# A minibinder against a Regulator of ribonuclease activity B domain-containing protein

The surface this binder covers has three parts: the exposed edge of a β-sheet, a neighbouring helix lined with isoleucines, and a sheet face where acidic residues mix with glycines and hydrophobic side chains. It belongs to a Regulator of ribonuclease activity B domain-containing protein from Sphingobacteriaceae.

Target sequence: MANNSNTFFTTDLYNSEIHLEINEDILDNIYADGIKSEEKLPIEFVFITDNEQKAILFKNSLLLQFPTYSKIAAEKSDDLWDIQGITHPIEMSLNEINNWNQIMWDFGYQYDCQLDGWQVGT

Starting binder, 68 residues: PPKLFTVYAGKAFTVEIEARDQHTVIYEGERTIARYDEKGEVLEAKDEEQRQSFSFIHKMAMFWLANQ

Computed backbone of the complex, before any changes:
């Protein structure tokens, strides 16, 4: 419900910084490279948080809830902690990318971990 | 050469890794905005305000390479 205990990935950030509108632009770039919208590709992602305990908890939660994901790891990066991984192949359609983006955003919010960025490689 | 399509901070980037010298080249649209050498040192960066984005993008390029 309301996640008032978040001190890093706050409700203000949750409500304002998902930026789903950019997904049309990234997909246009992907399509211009010759990739079709029905093609399925893995997504590489990075979450951030502000301490080790949150990062380890989130890593273990990703392993449990997303068993088809791979290369899940938590590591310190400067003054923050990264939690990175690779999804199973996901369809390169706008609806599926928006859905995945929202699911990851919401999941990170439960653990005070913010989805920092993601990419698709060819 | 491999291409990466990266989202960070509400922006979309295209990234190429050059085969000859393993430089990482970052594009916004068709405009080259940064270049890194194979050790992660900045060779060129045209938009200083996007330096945090360039650092993230380089990190992700290295992550992709490590998992090929």
């Amino acid at each position: 419900m309301a996640n008032n205990s978040n001190t890093f990935f706050t409700t203000d950030l949750y409500n304002s910084e998902i930026h789903l509108e950019i997904n049309e632009d990234i997909l246009d770039n992907i399509y211009a490279d010759g990739i079709k919208s029905e093609e399925k590709l893995p997504i590489e992602f990075v979450f951030i948080t502000d301490n080790e305990q949150k990062a380890i908890l989130f890593k273990n939660s990703l392993l449990l809830q997303f068993p088809t994901y791979s290369k899940i790891a938590a590591e310190k990066s400067d003054d923050l902690w990264d939690i990175q991984g690779i999804t199973h192949p996901i369809e390169m359609s706008l609806n599926e990318i928006n859905n995945w983006n929202q699911i990851m955003w919401d999941f990170g919010y439960q653990y005070d971990c913010q989805l920092d960025g993601w990419q698709v490689g060819t | 050469p491999p291409k990466l399509f990266t989202v960070y901070a509400g922006k979309a980037f295209t990234v190429e890794i050059e085969a000859r010298d393993q430089h990482t080249v970052i594009y916004e649209g068709e405009r080259t905005i940064a270049r890194y050498d194979e050790k992660g040192e900045v060779l060129e960066a045209k938009d200083e305000e996007q330096r945090q984005s360039f650092s993230f993008i380089h990190k992700m390029a290295m992550f992709w390479l490590a998992n090929q």

All structures and binding effects described here are computed, not measured.

The binder's first strand pairs with the sheet edge, its Lys3, Phe5 and Val7 making backbone hydrogen bonds to target Thr122, Val120 and Trp118. The binder's helix lies across the sheet face. Each mutant is compared with the parent sequence, meaning the best design so far, and mutations always refer to the binder.

## The paired strand and the helix beside it

What follows from A9V/F13Y? Binder Ala9, in a loop, only grazes target Asp116, and Phe13, in the second strand, only grazes target Ile26.

The pair is predicted to be strongly deleterious, and no reliable bound arrangement emerges. Such light contacts hardly explain this. The binder's own fold may be disturbed, but neither mutation can be singled out.

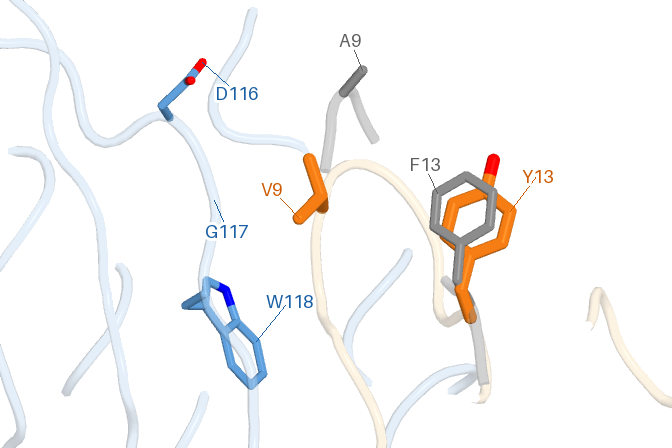
A9V/F13Y is laid onto the parent pose near target Asp116, Gly117 and Trp118, with old side chains gray, new ones orange and target residues blue. Each close-up shows one of several predicted models, with close polar atoms joined by dashes; the text counts only contacts that most of the models share.

How does L4Y/F56T fare? In the binder's first strand, Leu4 rests on target Gln119, while in its helix Phe56 covers target Val46, Asp116 and Gly117.

This mutant is predicted to be harmful. Tyr4 additionally reaches target Gly121, but Thr56 keeps only a glancing contact with Asp116. Uncovering the sheet face could be costly, although the tyrosine may also be responsible.

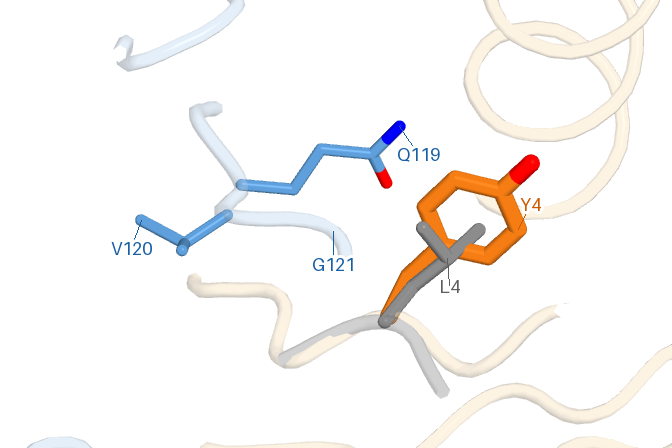
L4Y is shown beside target Gln119, Val120 and Gly121.

Binder Tyr8, in the first strand, lies against target Asp116, and the helix residue Trp64 lies against target Glu44 and Gly121. What does Y8H/W64E do?

The combination is predicted to be neutral and is not kept. His8 adds a hydrogen bond to Asp116, whereas Glu64 loses the tryptophan's packing and brings a negative charge near Glu44. A gain and a loss may cancel, or both may be small.

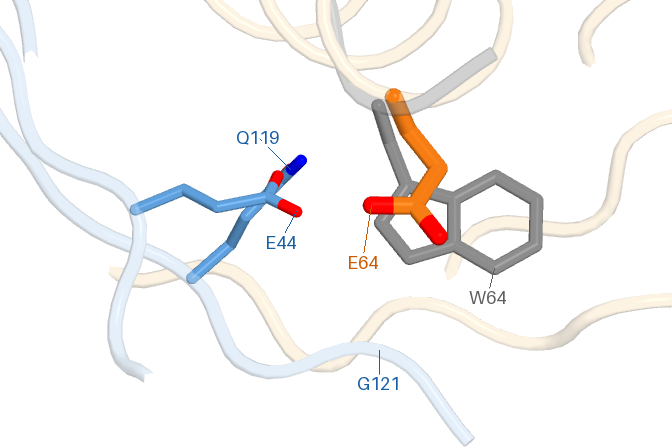
W64E is shown with target Glu44, Gln119 and Gly121.

## The binder's strands and connecting loops

What happens with A9G, which removes the binder loop methyl group that brushes target Asp116?

The mutation is predicted to be tolerated, with no gain, so the parent sequence stands. Gly9 brushes Asp116 just as lightly, suggesting that the methyl contributes little.

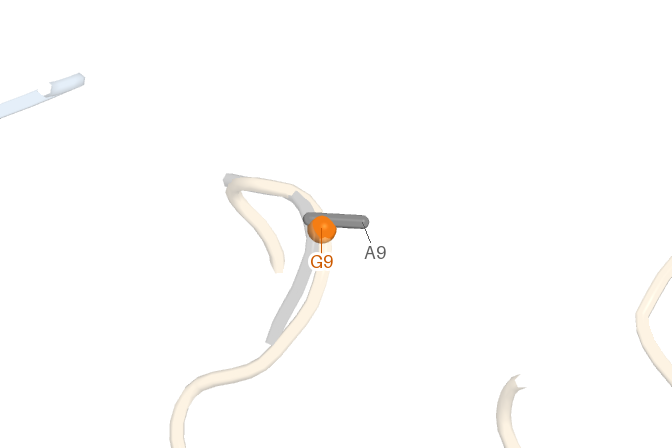
A9G is shown with no target residue close enough to draw.

Binder Leu4 contacts target Gln119, and Ala12, in the binder's second strand, nestles against Ile22 and Ile26 of the target helix. What is the effect of L4P/A12G?

Together they are predicted to be severely damaging, and the binder can no longer be placed with confidence. Proline lacks a backbone NH, and glycine is flexible and has no side chain to pack. Both suit strands poorly, so either could be the cause.

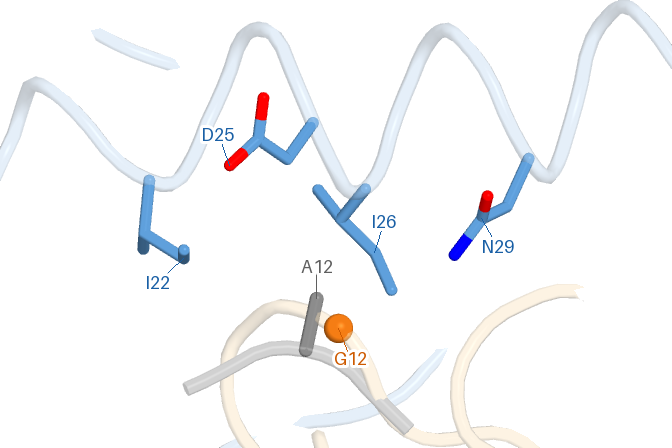
A12G is laid onto the parent pose beside target Ile22, Asp25, Ile26 and Asn29.

Where does L4Y/K11I lead? Leu4 sits on target Gln119, while Lys11, in the binder's second strand, scarcely reaches target Ile22.

A very harmful effect is predicted. Tyr4 spans target Gln119 and Gly121, Ile11 remains marginal to Ile22, and binder Lys3 loses a hydrogen bond to target Thr122. The isoleucine apparently gives up a charge without gaining useful packing.

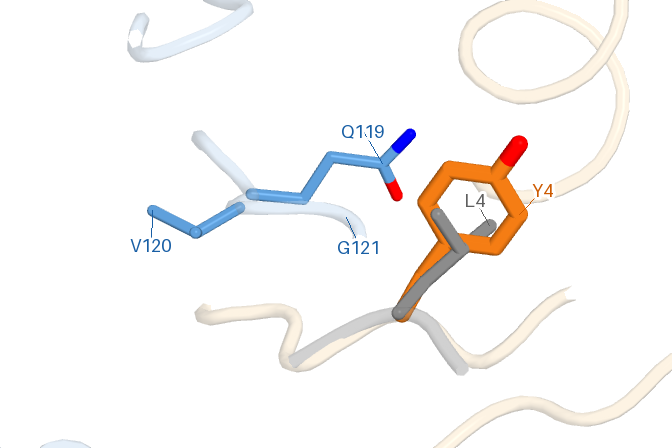
The L4Y mutation of this pair is shown with target Gln119, Val120 and Gly121.

Binder Arg20 occupies a loop and has no lasting contact with the target. How does R20P compare with the parent sequence?

It is predicted to be harmless but no better, and is not carried forward. Pro20 also stays clear of the target, and this loop can presumably accommodate its restricted backbone.

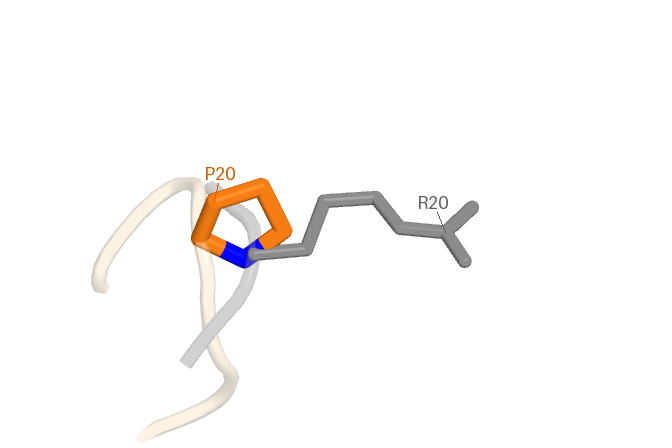
R20P is shown with no target residue near enough to appear.

What does L4Y do alone, replacing the binder leucine that lies on target Gln119?

The single mutation is predicted to be deleterious. Tyr4 again adds target Gly121, and binder Met60 gains target Phe45 and Trp118, while binder Asn67 loses target Ile86. These contacts do not readily explain the decline. Because L4Y/K11I falls further, K11I probably carries its own cost, at least alongside the tyrosine.

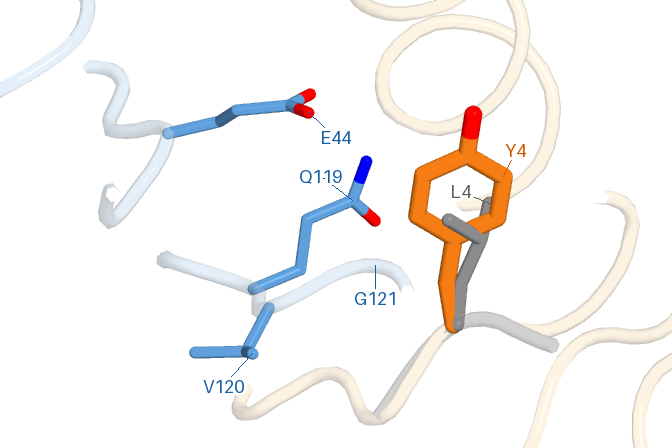
L4Y is shown among target Glu44, Gln119, Val120 and Gly121.

## The target's sheet face and edge

In the binder's helix, Phe63 spreads across target Glu44, Gln84, Gly85 and Ile86. What comes of F63T?

The mutation is predicted to be beneficial, and this mutant becomes the parent sequence. Thr63 merely skims Glu44, and binder Leu4 picks up target Gly121. The contacts offer no clear reason for the gain, though a smaller side chain might let the binder settle differently on this partly polar patch.

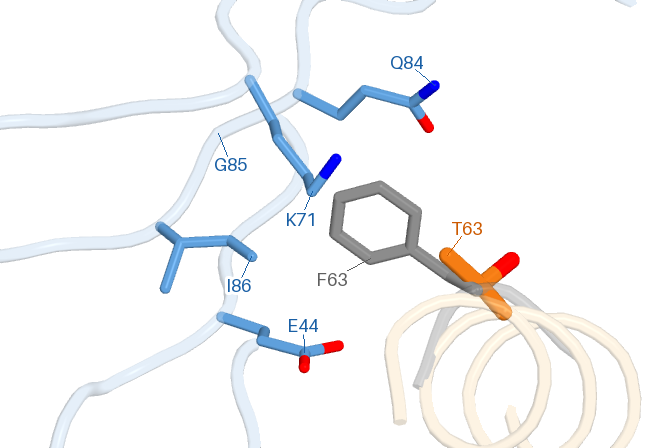
F63T is shown with target Glu44, Lys71, Gln84, Gly85 and Ile86.

With Thr63 in place, what does Y8P do? Binder Tyr8 leans on target Asp116 and directly follows the backbone-paired Val7.

Proline here is predicted to be highly damaging, with no dependable model of the complex. Histidine was accepted at this position in Y8H/W64E, so distortion of the strand is a likelier cause than a strict need for tyrosine.

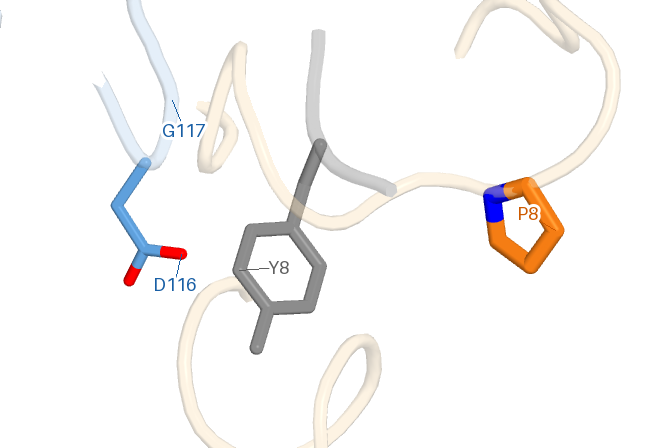
Y8P is laid onto the parent pose near target Asp116 and Gly117.

How does the first strand respond to L4F/F5Y? Binder Leu4 now touches target Gly121, and Phe5 sits among target Ile26, Asn29, Ile30, Asp33 and Thr122.

The double mutation is predicted to be strongly deleterious. Yet Phe4 contacts target Gln119 and Gly121, and Tyr5 keeps its neighbours and backbone pairing while adding a hydrogen bond to Asp33. Burying a hydroxyl near isoleucines may cost more than that bond returns, or position 4 may disfavor aromatic rings, as L4Y suggests.

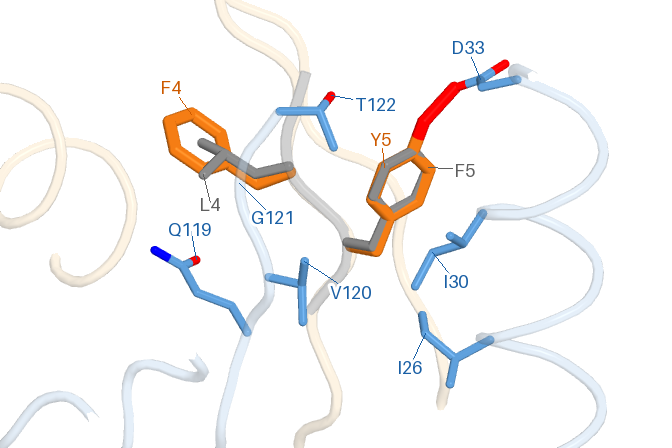
L4F/F5Y is shown with target Ile26, Ile30, Asp33 and Gln119 through Thr122.

In the binder's helix, Thr63 skims target Glu44, and Trp64 covers target Glu44, Gly121 and Thr122. What results from T63F/W64F?

The change is predicted to be harmful, so Thr63 stays. Phe63 recovers its earlier contacts, Phe64 keeps Glu44 and Gly121 but not Thr122, and binder Leu4 loses Gly121. Undoing F63T could by itself explain the decline, leaving the effect of W64F uncertain.

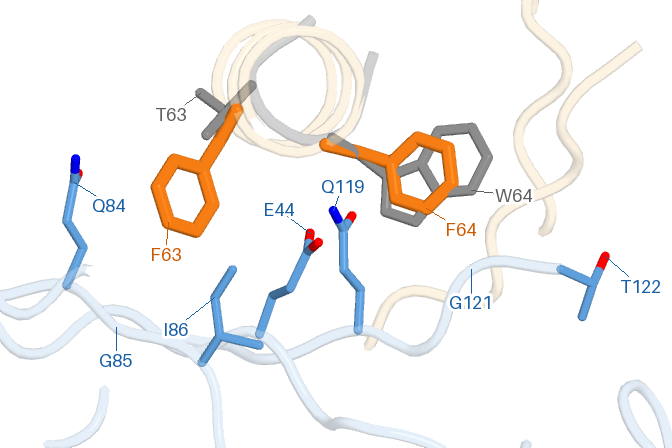
T63F/W64F is shown with target residues including Glu44, Gln84, Ile86, Gly121 and Thr122.

What about F5W/K11T? Binder Phe5 fills the space between the target's helix and edge strand, against Ile26, Ile30 and their neighbours, while binder Lys11 grazes target Ile22.

This pairing is predicted to be severely damaging. Trp5 extends to target Ile35, Val120 and Gly121, but binder Lys3 loses a hydrogen bond to target Thr122. The larger ring may strain the end of the strand pairing, though losing Lys11 could also matter.

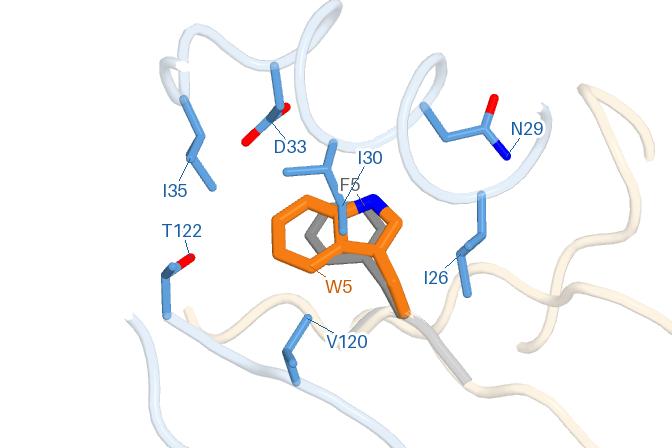
F5W is shown among target Ile26, Asn29, Ile30, Asp33, Ile35, Val120 and Thr122.

Along the binder's helix, Phe56 rests on target Val46, Asp116 and Gly117, and Asn67 on target Lys71 and Ile86. How does F56W/N67Y turn out?

It is predicted to be very harmful. Tyr67 adds a hydrogen bond to Lys71, but Trp56 retains only Val46. Binder Lys59 loses its salt bridge to target Asp82, Met60 its hydrogen bond to target Gln119, and Trp64 its packing against target Glu44. Added bulk at either position may displace the helix.

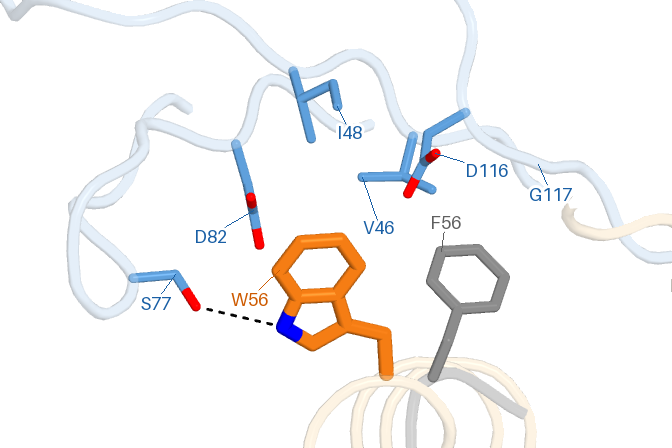
F56W is shown with target Val46, Ile48, Ser77, Asp82, Asp116 and Gly117.

## The binder's sheet and the end of its helix

Binder His23, in the third strand, has no persistent target contact, and Thr63 lightly meets target Glu44. What does H23L/T63F bring?

The mutant is predicted to be advantageous, and both mutations enter the parent sequence. Phe63 again covers target Glu44, Gln84, Gly85 and Ile86, binder Glu41 comes near the similarly charged target Asp78, and Leu23 stays off the interface. T63F alone would recreate the less favored starting design, so the gain points to H23L. Leucine may stabilize the binder's own fold, which the target contacts cannot show.

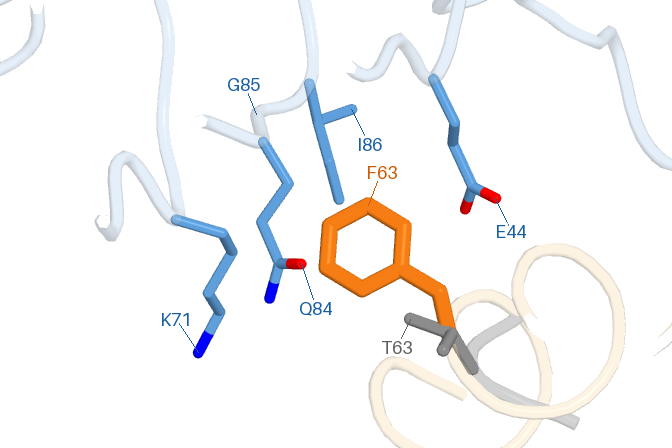
T63F is shown against target Glu44, Lys71, Gln84, Gly85 and Ile86.

What happens when L4Q puts a polar amide in place of the binder leucine resting on target Gln119?

A strongly deleterious effect is predicted, and no trustworthy complex forms in the model. Given the tyrosine, phenylalanine and proline mutants, this position seems to need a nonaromatic, hydrophobic residue that suits a strand.

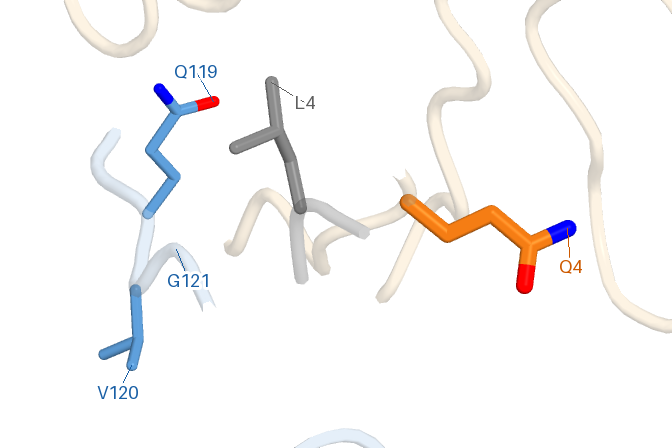
L4Q is laid onto the parent pose beside target Gln119, Val120 and Gly121.

Binder Lys11 brushes target Ile22, and Phe63 lies over target Glu44, Gln84, Gly85 and Ile86. How does K11F/F63R compare?

These mutations are predicted to be highly damaging. Arg63 forms a salt bridge with Glu44 and a hydrogen bond to Gln84 but loses the ring's packing. Phe11 makes no stable target contact, and binder Asn67 leaves target Lys71. The new polar bonds may not repay the cost of shedding water, or the loss of Lys11 may dominate.

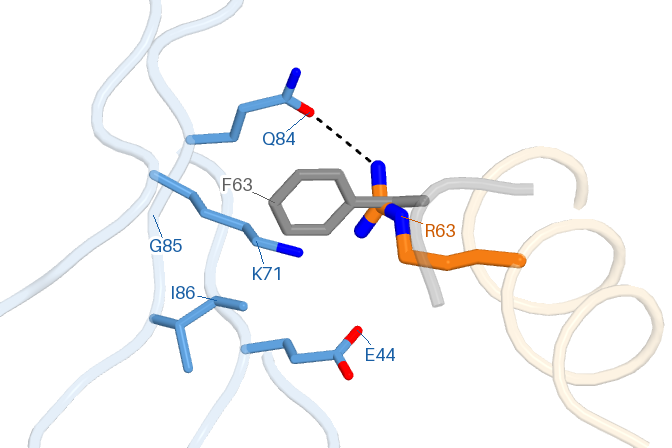
F63R is shown with target Glu44, Lys71, Gln84, Gly85 and Ile86.

## The whole interface

The best design is the H23L/T63F mutant, whose predicted binding is far better than that of the start. Since position 63 has returned to phenylalanine, H23L is its only net change.

Final binder: PPKLFTVYAGKAFTVEIEARDQLTVIYEGERTIARYDEKGEVLEAKDEEQRQSFSFIHKMAMFWLANQ

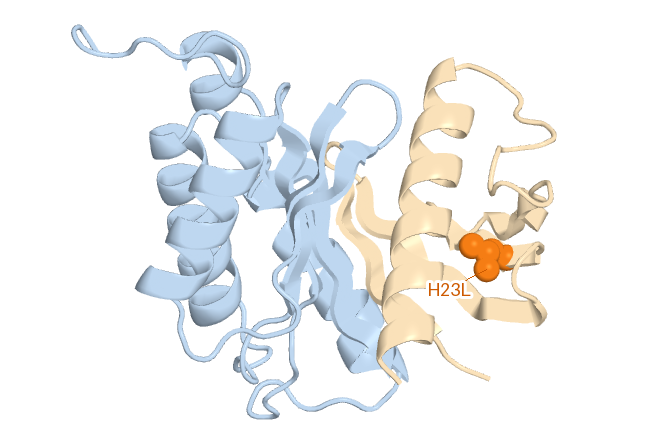
The final complex is shown with the target pale blue, the binder pale orange and the side chain changed by H23L as orange spheres.

At the target's sheet edge, the predictions favor an unbroken binder strand paired with target Trp118, Val120 and Thr122. That strand carries Lys3 for a salt bridge to target Asp33, Leu4 and Thr6 against target Gln119, and Phe5 against target Ile26 and Ile30. The compact, nonpolar binder residues Val7 and Ala12 also meet the target helix.

On the sheet face, the favored binder helix presents aromatic Phe56 over target Gly117, positive Lys59 to target Asp82, and hydrophobic Met60 to target Val46. Binder position 63 accepts phenylalanine or threonine, and position 64 appears less demanding. Away from the interface, leucine is favored at binder position 23.

The predictions argue against proline in the paired strand, aromatic or polar replacements for Leu4 and, less certainly because the mutations came in pairs, larger rings at binder positions 5 and 56 or the loss of Lys11. Extra contacts alone are a poor guide to predicted binding on this surface.